# Substitutions in a minibinder against an RNA 2',3'-cyclic phosphodiesterase

The target was an RNA 2',3'-cyclic phosphodiesterase from unclassified Methanosarcinaceae.

Target sequence: MMRLFVAIDFPPAIRKQLAEIAGVVKKNSTQGSFTLEENIHLTLAFIGETERFDTARRVIEQIPVPLFDLTLEGLGVFKHHDGGILWVGVRKDAPLIDLQSRVYSVLADAGFNIDPRSYMPHLTLARRTIFQKDFDLEAFSKSLPPITIPVARISLMKSERIDGKLTYTEMASNRPA

Starting binder: MYKLTDQDFDDLPDDELERLYYSAFKKGTEEAIRKEYENFFKKNPSLKKKGVSFKEFKKALFNYFGK

The two are predicted to dock like this:
């Protein structure tokens, strides 16, 4: 039984840049659980726990992914009762939305129980985050230039805890690394 | 008896956490939370086998979001 999801992964230099952005917010937060630099990603679909790894692998290896530009821009928060989820926004360009729809459709057609709700692309930076009262997140967000990255590759990821550490491992992809 | 931890919720994708939050804190009805209880264990069969009650799920869910 593996916990699986489908994602766009990022070059190490981009993950480092995003972790530095998160670091500024962390210095201005009283609480938060910050995403490890190596774990920063863009989820396309969550499969959950399944015995059907071979099926998921074959489906993902065969998905066509035309080259497109992915644009990261802005910071946002999903506000909760106490704290929130801090994230980097993703521009909803047609190539990304089409890719996510294709991933959803092939997984659903293969019998996986995929959440049909609308896709809101984002990169999680932290959960249960509480900002210092004098921190202006909106002003900081506006100070950040957009980041544009070429994408031609998606990954089937395994999620597990190894010695208490949340670890993501690439299990398959639509093309070789 | 297995008790859900913050890690069990931290392992969920943000979209599922947002659905859980909405059901518990925006709708707030027992029916909405019970639907999420059922959905949670459909995606987590390993936890389902451990026999987490609805009361324990609800308690853990509210504790996770700070209530």

All structures were modelled, and effects on binding were predicted from those models rather than measured.

## Step 1: p.Gln7Glu/p.Leu20Phe/p.Lys43Tyr

In the binder, Gln7 rested against target Arg161, Leu20 had no stable partner, and Lys43 contacted target Phe46, Glu49 and Asn113. Their replacement was predicted to impair binding, so the starting design remained the current lead. Phe20 reached target Arg117 and Tyr43 spread across target residues 46–48, but Glu7 formed no salt bridge. Lost links to target Asn113, His122 and the binder's Leu12 backbone may have outweighed the added packing.

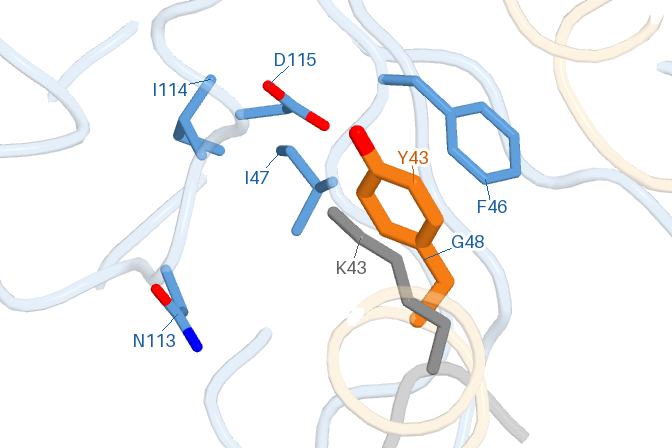
p.Lys43Tyr near target Phe46, Gly48 and Asn113, with the old side chain gray, the new one orange and target residues blue. In every panel, a dashed line is a polar contact in that particular model; the text counts only contacts that most of the models share.

## Step 2: p.Glu16Asp/p.Glu18Asp/p.Arg19Ala

These substitutions shortened three side chains in binder helix 2, where Glu16 touched target Phe46, Glu18 contacted target Phe78 and His80, and Arg19 paired with target Asp115. Binding was predicted to be severely impaired. Asp18 hydrogen-bonded to target His122 instead of His80, and Asp16 approached target Asp115 just as the Arg19 salt bridge disappeared, probably adding repulsion.

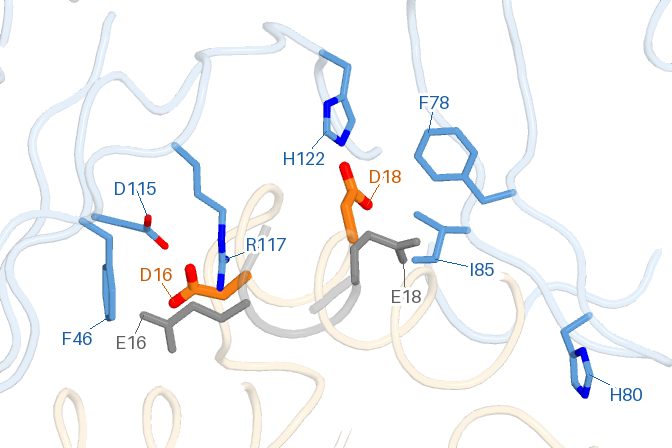
p.Glu18Asp and p.Glu16Asp with target Phe46, His80, Asp115 and His122.

## Step 3: p.Asp14Asn

Binder Asp14 packed against target Ile85, hydrogen-bonded to His122 and Thr124, and formed a salt bridge with Arg127. The neutral amide was predicted to impair binding greatly. Asn14 hydrogen-bonded to target Thr124 and Arg127 but left His122, while binder Glu18 released target His80. These combined losses may have mattered more than the charge alone.

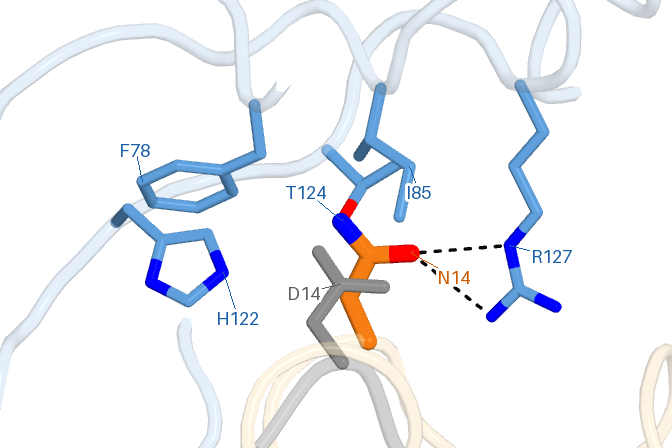
p.Asp14Asn among target Ile85, His122, Thr124 and Arg127.

## Step 4: p.Asn44Phe

Asn44, in a binder loop, only grazed target Glu49. Phenylalanine was predicted to improve binding, and this design became the current lead. The ring lay against target Arg3, Phe46 and Glu49, probably covering surface that the small polar residue had left unused.

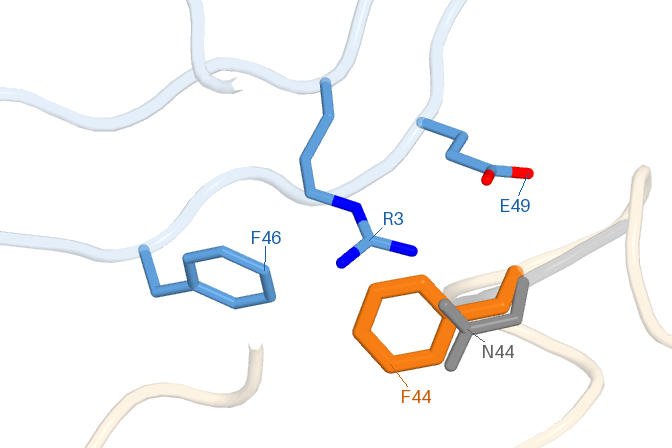
p.Asn44Phe beside target Arg3, Phe46 and Glu49.

## Step 5: p.Asp14Asn/p.Glu16Leu/p.Lys43Tyr

Binder Asp14 and Lys43 still held their original contacts, while Glu16 now sat near the like-charged target Asp115. Substituting all three was predicted to impair binding. Leu16 had no lasting contact, and Tyr43 hydrogen-bonded to the backbone of target Asp115 instead of Asn113. Asn14 missed target His122, and hydrogen bonds to target His80 and His81 broke, a plausible source of the decline.

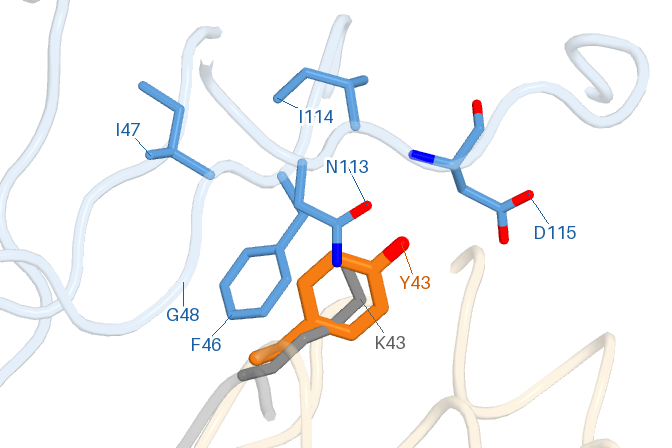
p.Lys43Tyr with target Phe46, Asn113 and Asp115.

## Step 6: p.Asp10Glu/p.Asp14Asn/p.Leu20Phe

Binder Asp10 paired with target Arg128, Asp14 paired with target Arg127, and Leu20 lacked a partner. The combination was predicted to impair binding sharply. Neither salt bridge survived, Phe20 found no stable contact, and the hydrogen bonds to target His80 and His81 were again lost. Weakening both regions together probably explained the drop.

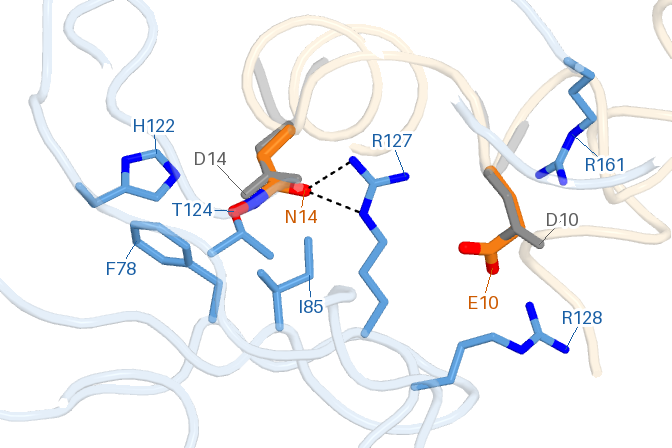
p.Asp14Asn and p.Asp10Glu near target Thr124, Arg127 and Arg128.

## Step 7: p.Gln7Glu/p.Asp10Glu/p.Lys43Tyr

Binder Gln7 lay against target Arg161, Asp10 contacted target Arg127 and Arg128, and Lys43 ran along the target's Phe46–Glu49 strand. Together, the substitutions were predicted to improve binding and were carried forward with Phe44. Glu7 formed a salt bridge with target Arg161, Glu10 bridged both Arg127 and Arg128, and Tyr43 covered target Phe46 and Gly48. Better charge pairing was a likely contributor, although none was tested alone and each had appeared in an earlier, unfavorable combination.

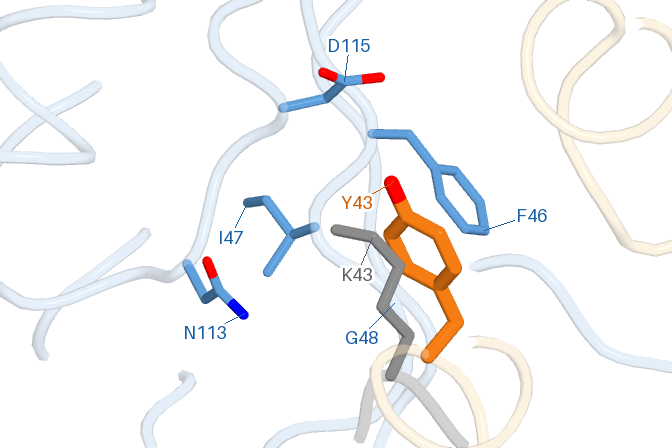
p.Lys43Tyr alongside target Phe46, Ile47 and Gly48.

## Step 8: p.Glu7Asp/p.Leu17Trp/p.Arg19Gly

In the current lead, Glu7 paired with target Arg161, Leu17 rested on target Ile85 and Arg127, and Arg19 lay against target Arg117. The new variant was predicted to impair binding substantially. Asp7 kept its salt bridge, but the binder moved, Trp17 merely brushed target Phe46, and Gly19 lost contact. The bulky indole may have fitted poorly, and glycine may have destabilized helix 2.

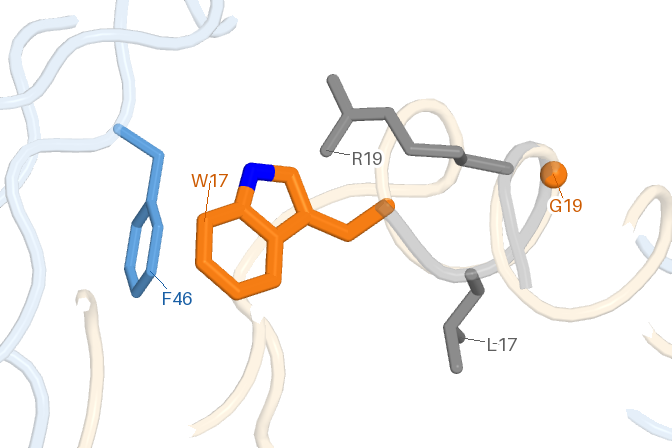
p.Leu17Trp and p.Arg19Gly with target Phe46, the old binder overlaid on the new pose.

## Step 9: p.Glu18Leu

Binder Glu18 touched target Phe78 and hydrogen-bonded to His80. Leucine alone was predicted to impair binding markedly. The binder repositioned, leaving Leu18 against target Arg127 and breaking salt bridges from binder Glu10 and Asp11. A long polar side chain reaching target His80 probably helped to orient the helix.

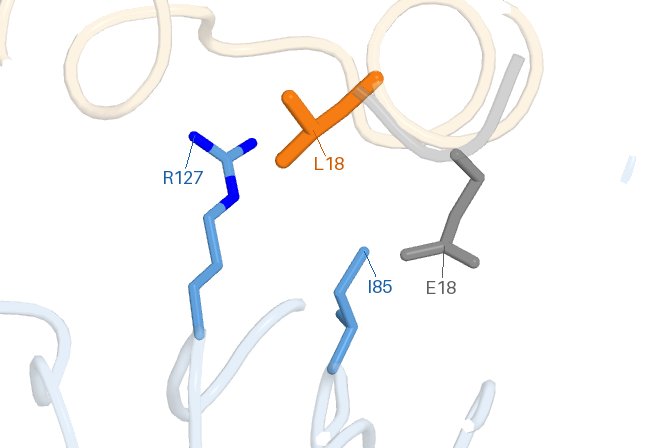
p.Glu18Leu near target Ile85 and Arg127, with the old binder superimposed on the new pose.

## Step 10: p.Arg19Leu/p.Phe44Tyr/p.Ser46Asp

Binder Arg19 contacted target Arg117, Phe44 packed against target Arg3 and Glu49, and Ser46 hydrogen-bonded to that same glutamate. This set was predicted to impair binding heavily. In an altered pose, Leu19 met target Phe78, Met120 and His122, while Tyr44 packed much as phenylalanine had. Asp46 exchanged hydrogen bonds for a like-charge approach to target Glu49, one plausible cause.

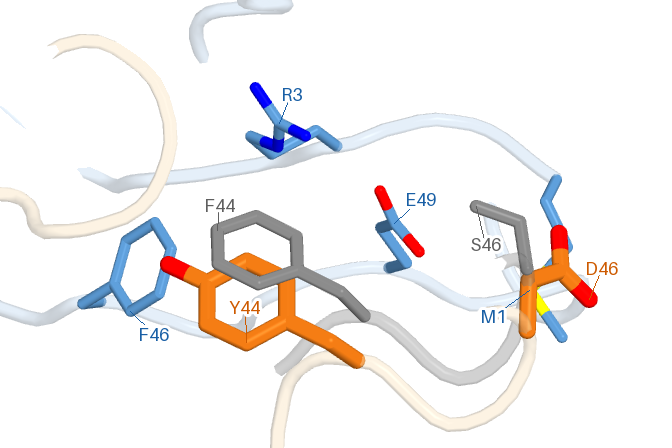
p.Phe44Tyr and p.Ser46Asp with target Met1, Arg3, Phe46 and Glu49.

## Step 11: p.Asp11Tyr/p.Glu18Tyr/p.Lys67His

Binder Asp11 bridged target Arg3 and Arg161, Glu18 contacted target Phe78 and His80, and Lys67 touched target His81. Introducing three rings was predicted to impair binding severely. The binder shifted, placing Tyr11 on target Arg161 and Leu166, Tyr18 on target Ile85 and Arg127, and His67 within hydrogen-bonding distance of target Arg128. These contacts apparently could not replace those of the two acids.

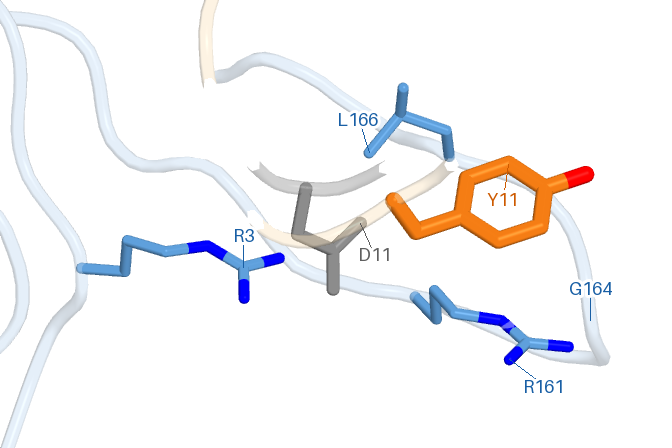
p.Asp11Tyr near target Arg3, Arg161 and Leu166.

## Step 12: p.Leu12Ala/p.Asp14Asn/p.Glu16Leu

Binder Leu12 reached target Arg127 through a backbone hydrogen bond, Asp14 retained its original network, and Glu16 paired with target Arg117 close to Asp115. The three substitutions were predicted to improve binding and entered the current lead. Ala12 preserved the backbone bond, and Leu16 made no stable contact, removing both a salt bridge and a possible repulsion. Asn14 now hydrogen-bonded to target His122, Thr124 and Arg127, while binder Glu18 kept hold of target His80. This intact network may explain why asparagine was tolerated here, but the contacts did not clearly account for the gain.

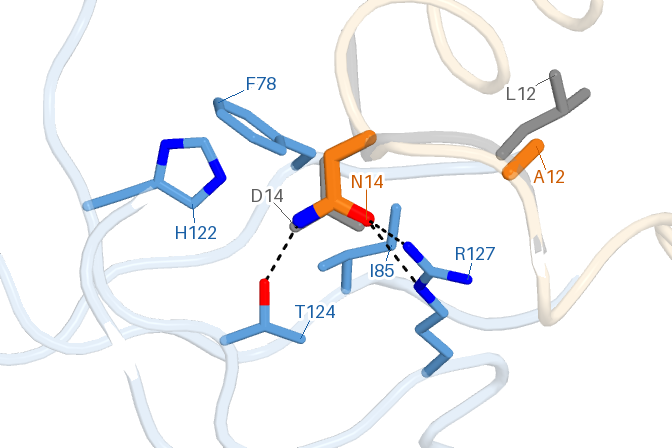
p.Asp14Asn and p.Leu12Ala with target Ile85, His122, Thr124 and Arg127.

## Step 13: p.Glu10Asn/p.Pro13Phe/p.Tyr43Thr

Binder Glu10 bridged target Arg127 and Arg128, while Pro13 and Tyr43 both packed against target Phe46. Replacing them was predicted to impair binding strongly. The pose changed, Asn10 and Phe13 both disengaged, and Thr43 kept target Phe46 and Glu49 but not Gly48. Losing the acid and the rigid proline may each have contributed.

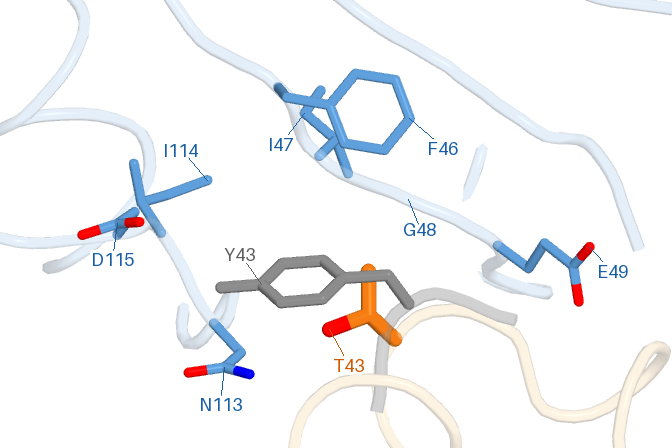
p.Tyr43Thr beside target Phe46, Gly48 and Glu49.

## Step 14: p.Glu10Arg

This substitution reversed the charge of binder Glu10, the partner of target Arg127 and Arg128. Predicted binding was greatly impaired. Arg10 kept the backbone hydrogen bond but lost both salt bridges and approached target Arg161, while binder Asp6 released target Arg128. The arginine-rich surface probably disfavored another positive charge.

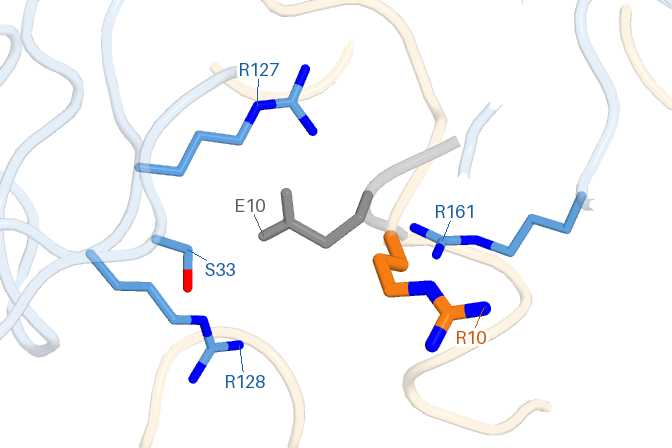
p.Glu10Arg among target Arg127, Arg128 and Arg161.

## Step 15: p.Leu17Gly

Binder Leu17 lay against target Arg127. Removing its side chain was predicted to impair binding substantially. Gly17 scarcely reached that arginine, which also lost its salt bridge to binder Glu10. Leucine may therefore have held the target side chain in place as well as stabilizing helix 2.

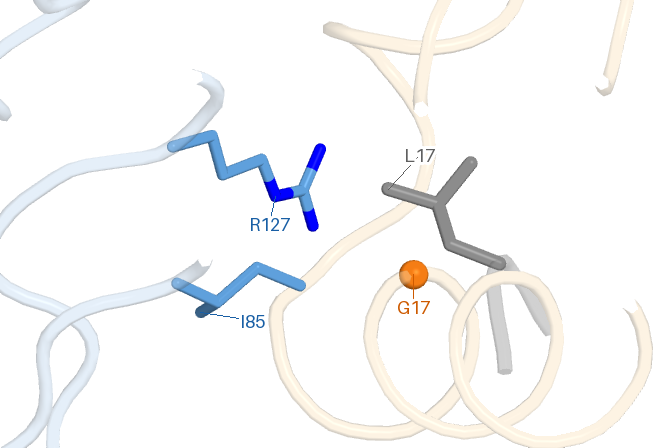
p.Leu17Gly with target Ile85 and Arg127.

## Step 16: p.Tyr21Leu

Binder Tyr21 packed against target His80 and hydrogen-bonded to the His81 backbone. Leucine was predicted to impair binding. It kept neither contact and the binder shifted, suggesting that the reach and hydroxyl of tyrosine helped to secure this edge of the interface.

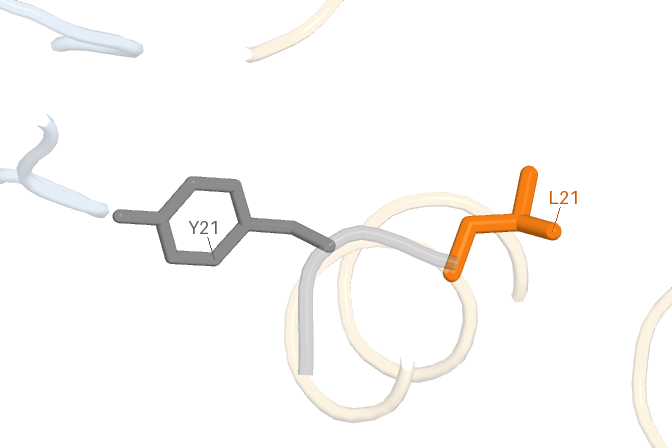
p.Tyr21Leu, with the old binder overlaid on the new pose and no target residue near enough to draw.

## Final design and target preferences

The best design came from step 12 and carried p.Gln7Glu/p.Asp10Glu/p.Leu12Ala/p.Asp14Asn/p.Glu16Leu/p.Lys43Tyr/p.Asn44Phe. Its interface was modelled with confidence, and it was predicted to improve binding greatly over the start.

Final binder: MYKLTDEDFEDAPNDLLERLYYSAFKKGTEEAIRKEYENFFKYFPSLKKKGVSFKEFKKALFNYFGK

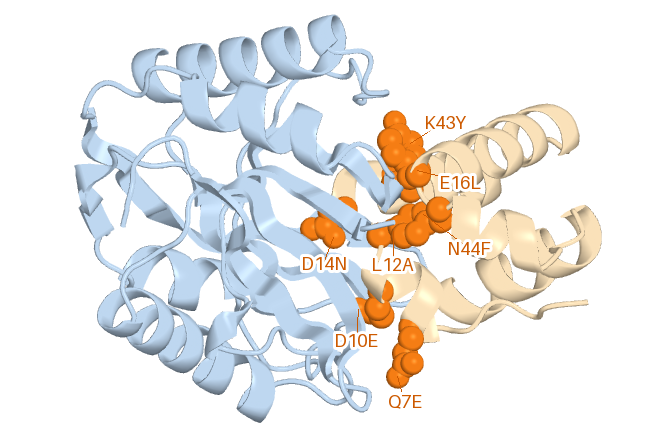
The final complex, with the target pale blue, the binder pale orange and side chains differing from the start as orange spheres.

The predictions favored acids at binder positions 6, 7, 10 and 11, facing target Arg3, Arg127, Arg128 and Arg161. In helix 2, they favored a small polar residue at 14 bonding to target His122, Thr124 and Arg127, with asparagine succeeding in only one background. Leucine suited position 17, while Glu18 and Tyr21 held the target's His80–His81 region. Along the target's Phe46–Glu49 strand, the preferred arrangement combined binder Pro13, Tyr43, Phe44 and a hydrogen-bonding Ser46, with Phe44 the only gain shown in isolation.

The predictions argued against positive charge at binder position 10, glycine at 17, and leucine at 18 or 21. Less certainly, because they were tested only in combinations, they disfavored bulky rings at 11, 13, 17 and 18, replacement of Arg19, and an acid at 46 beside target Glu49.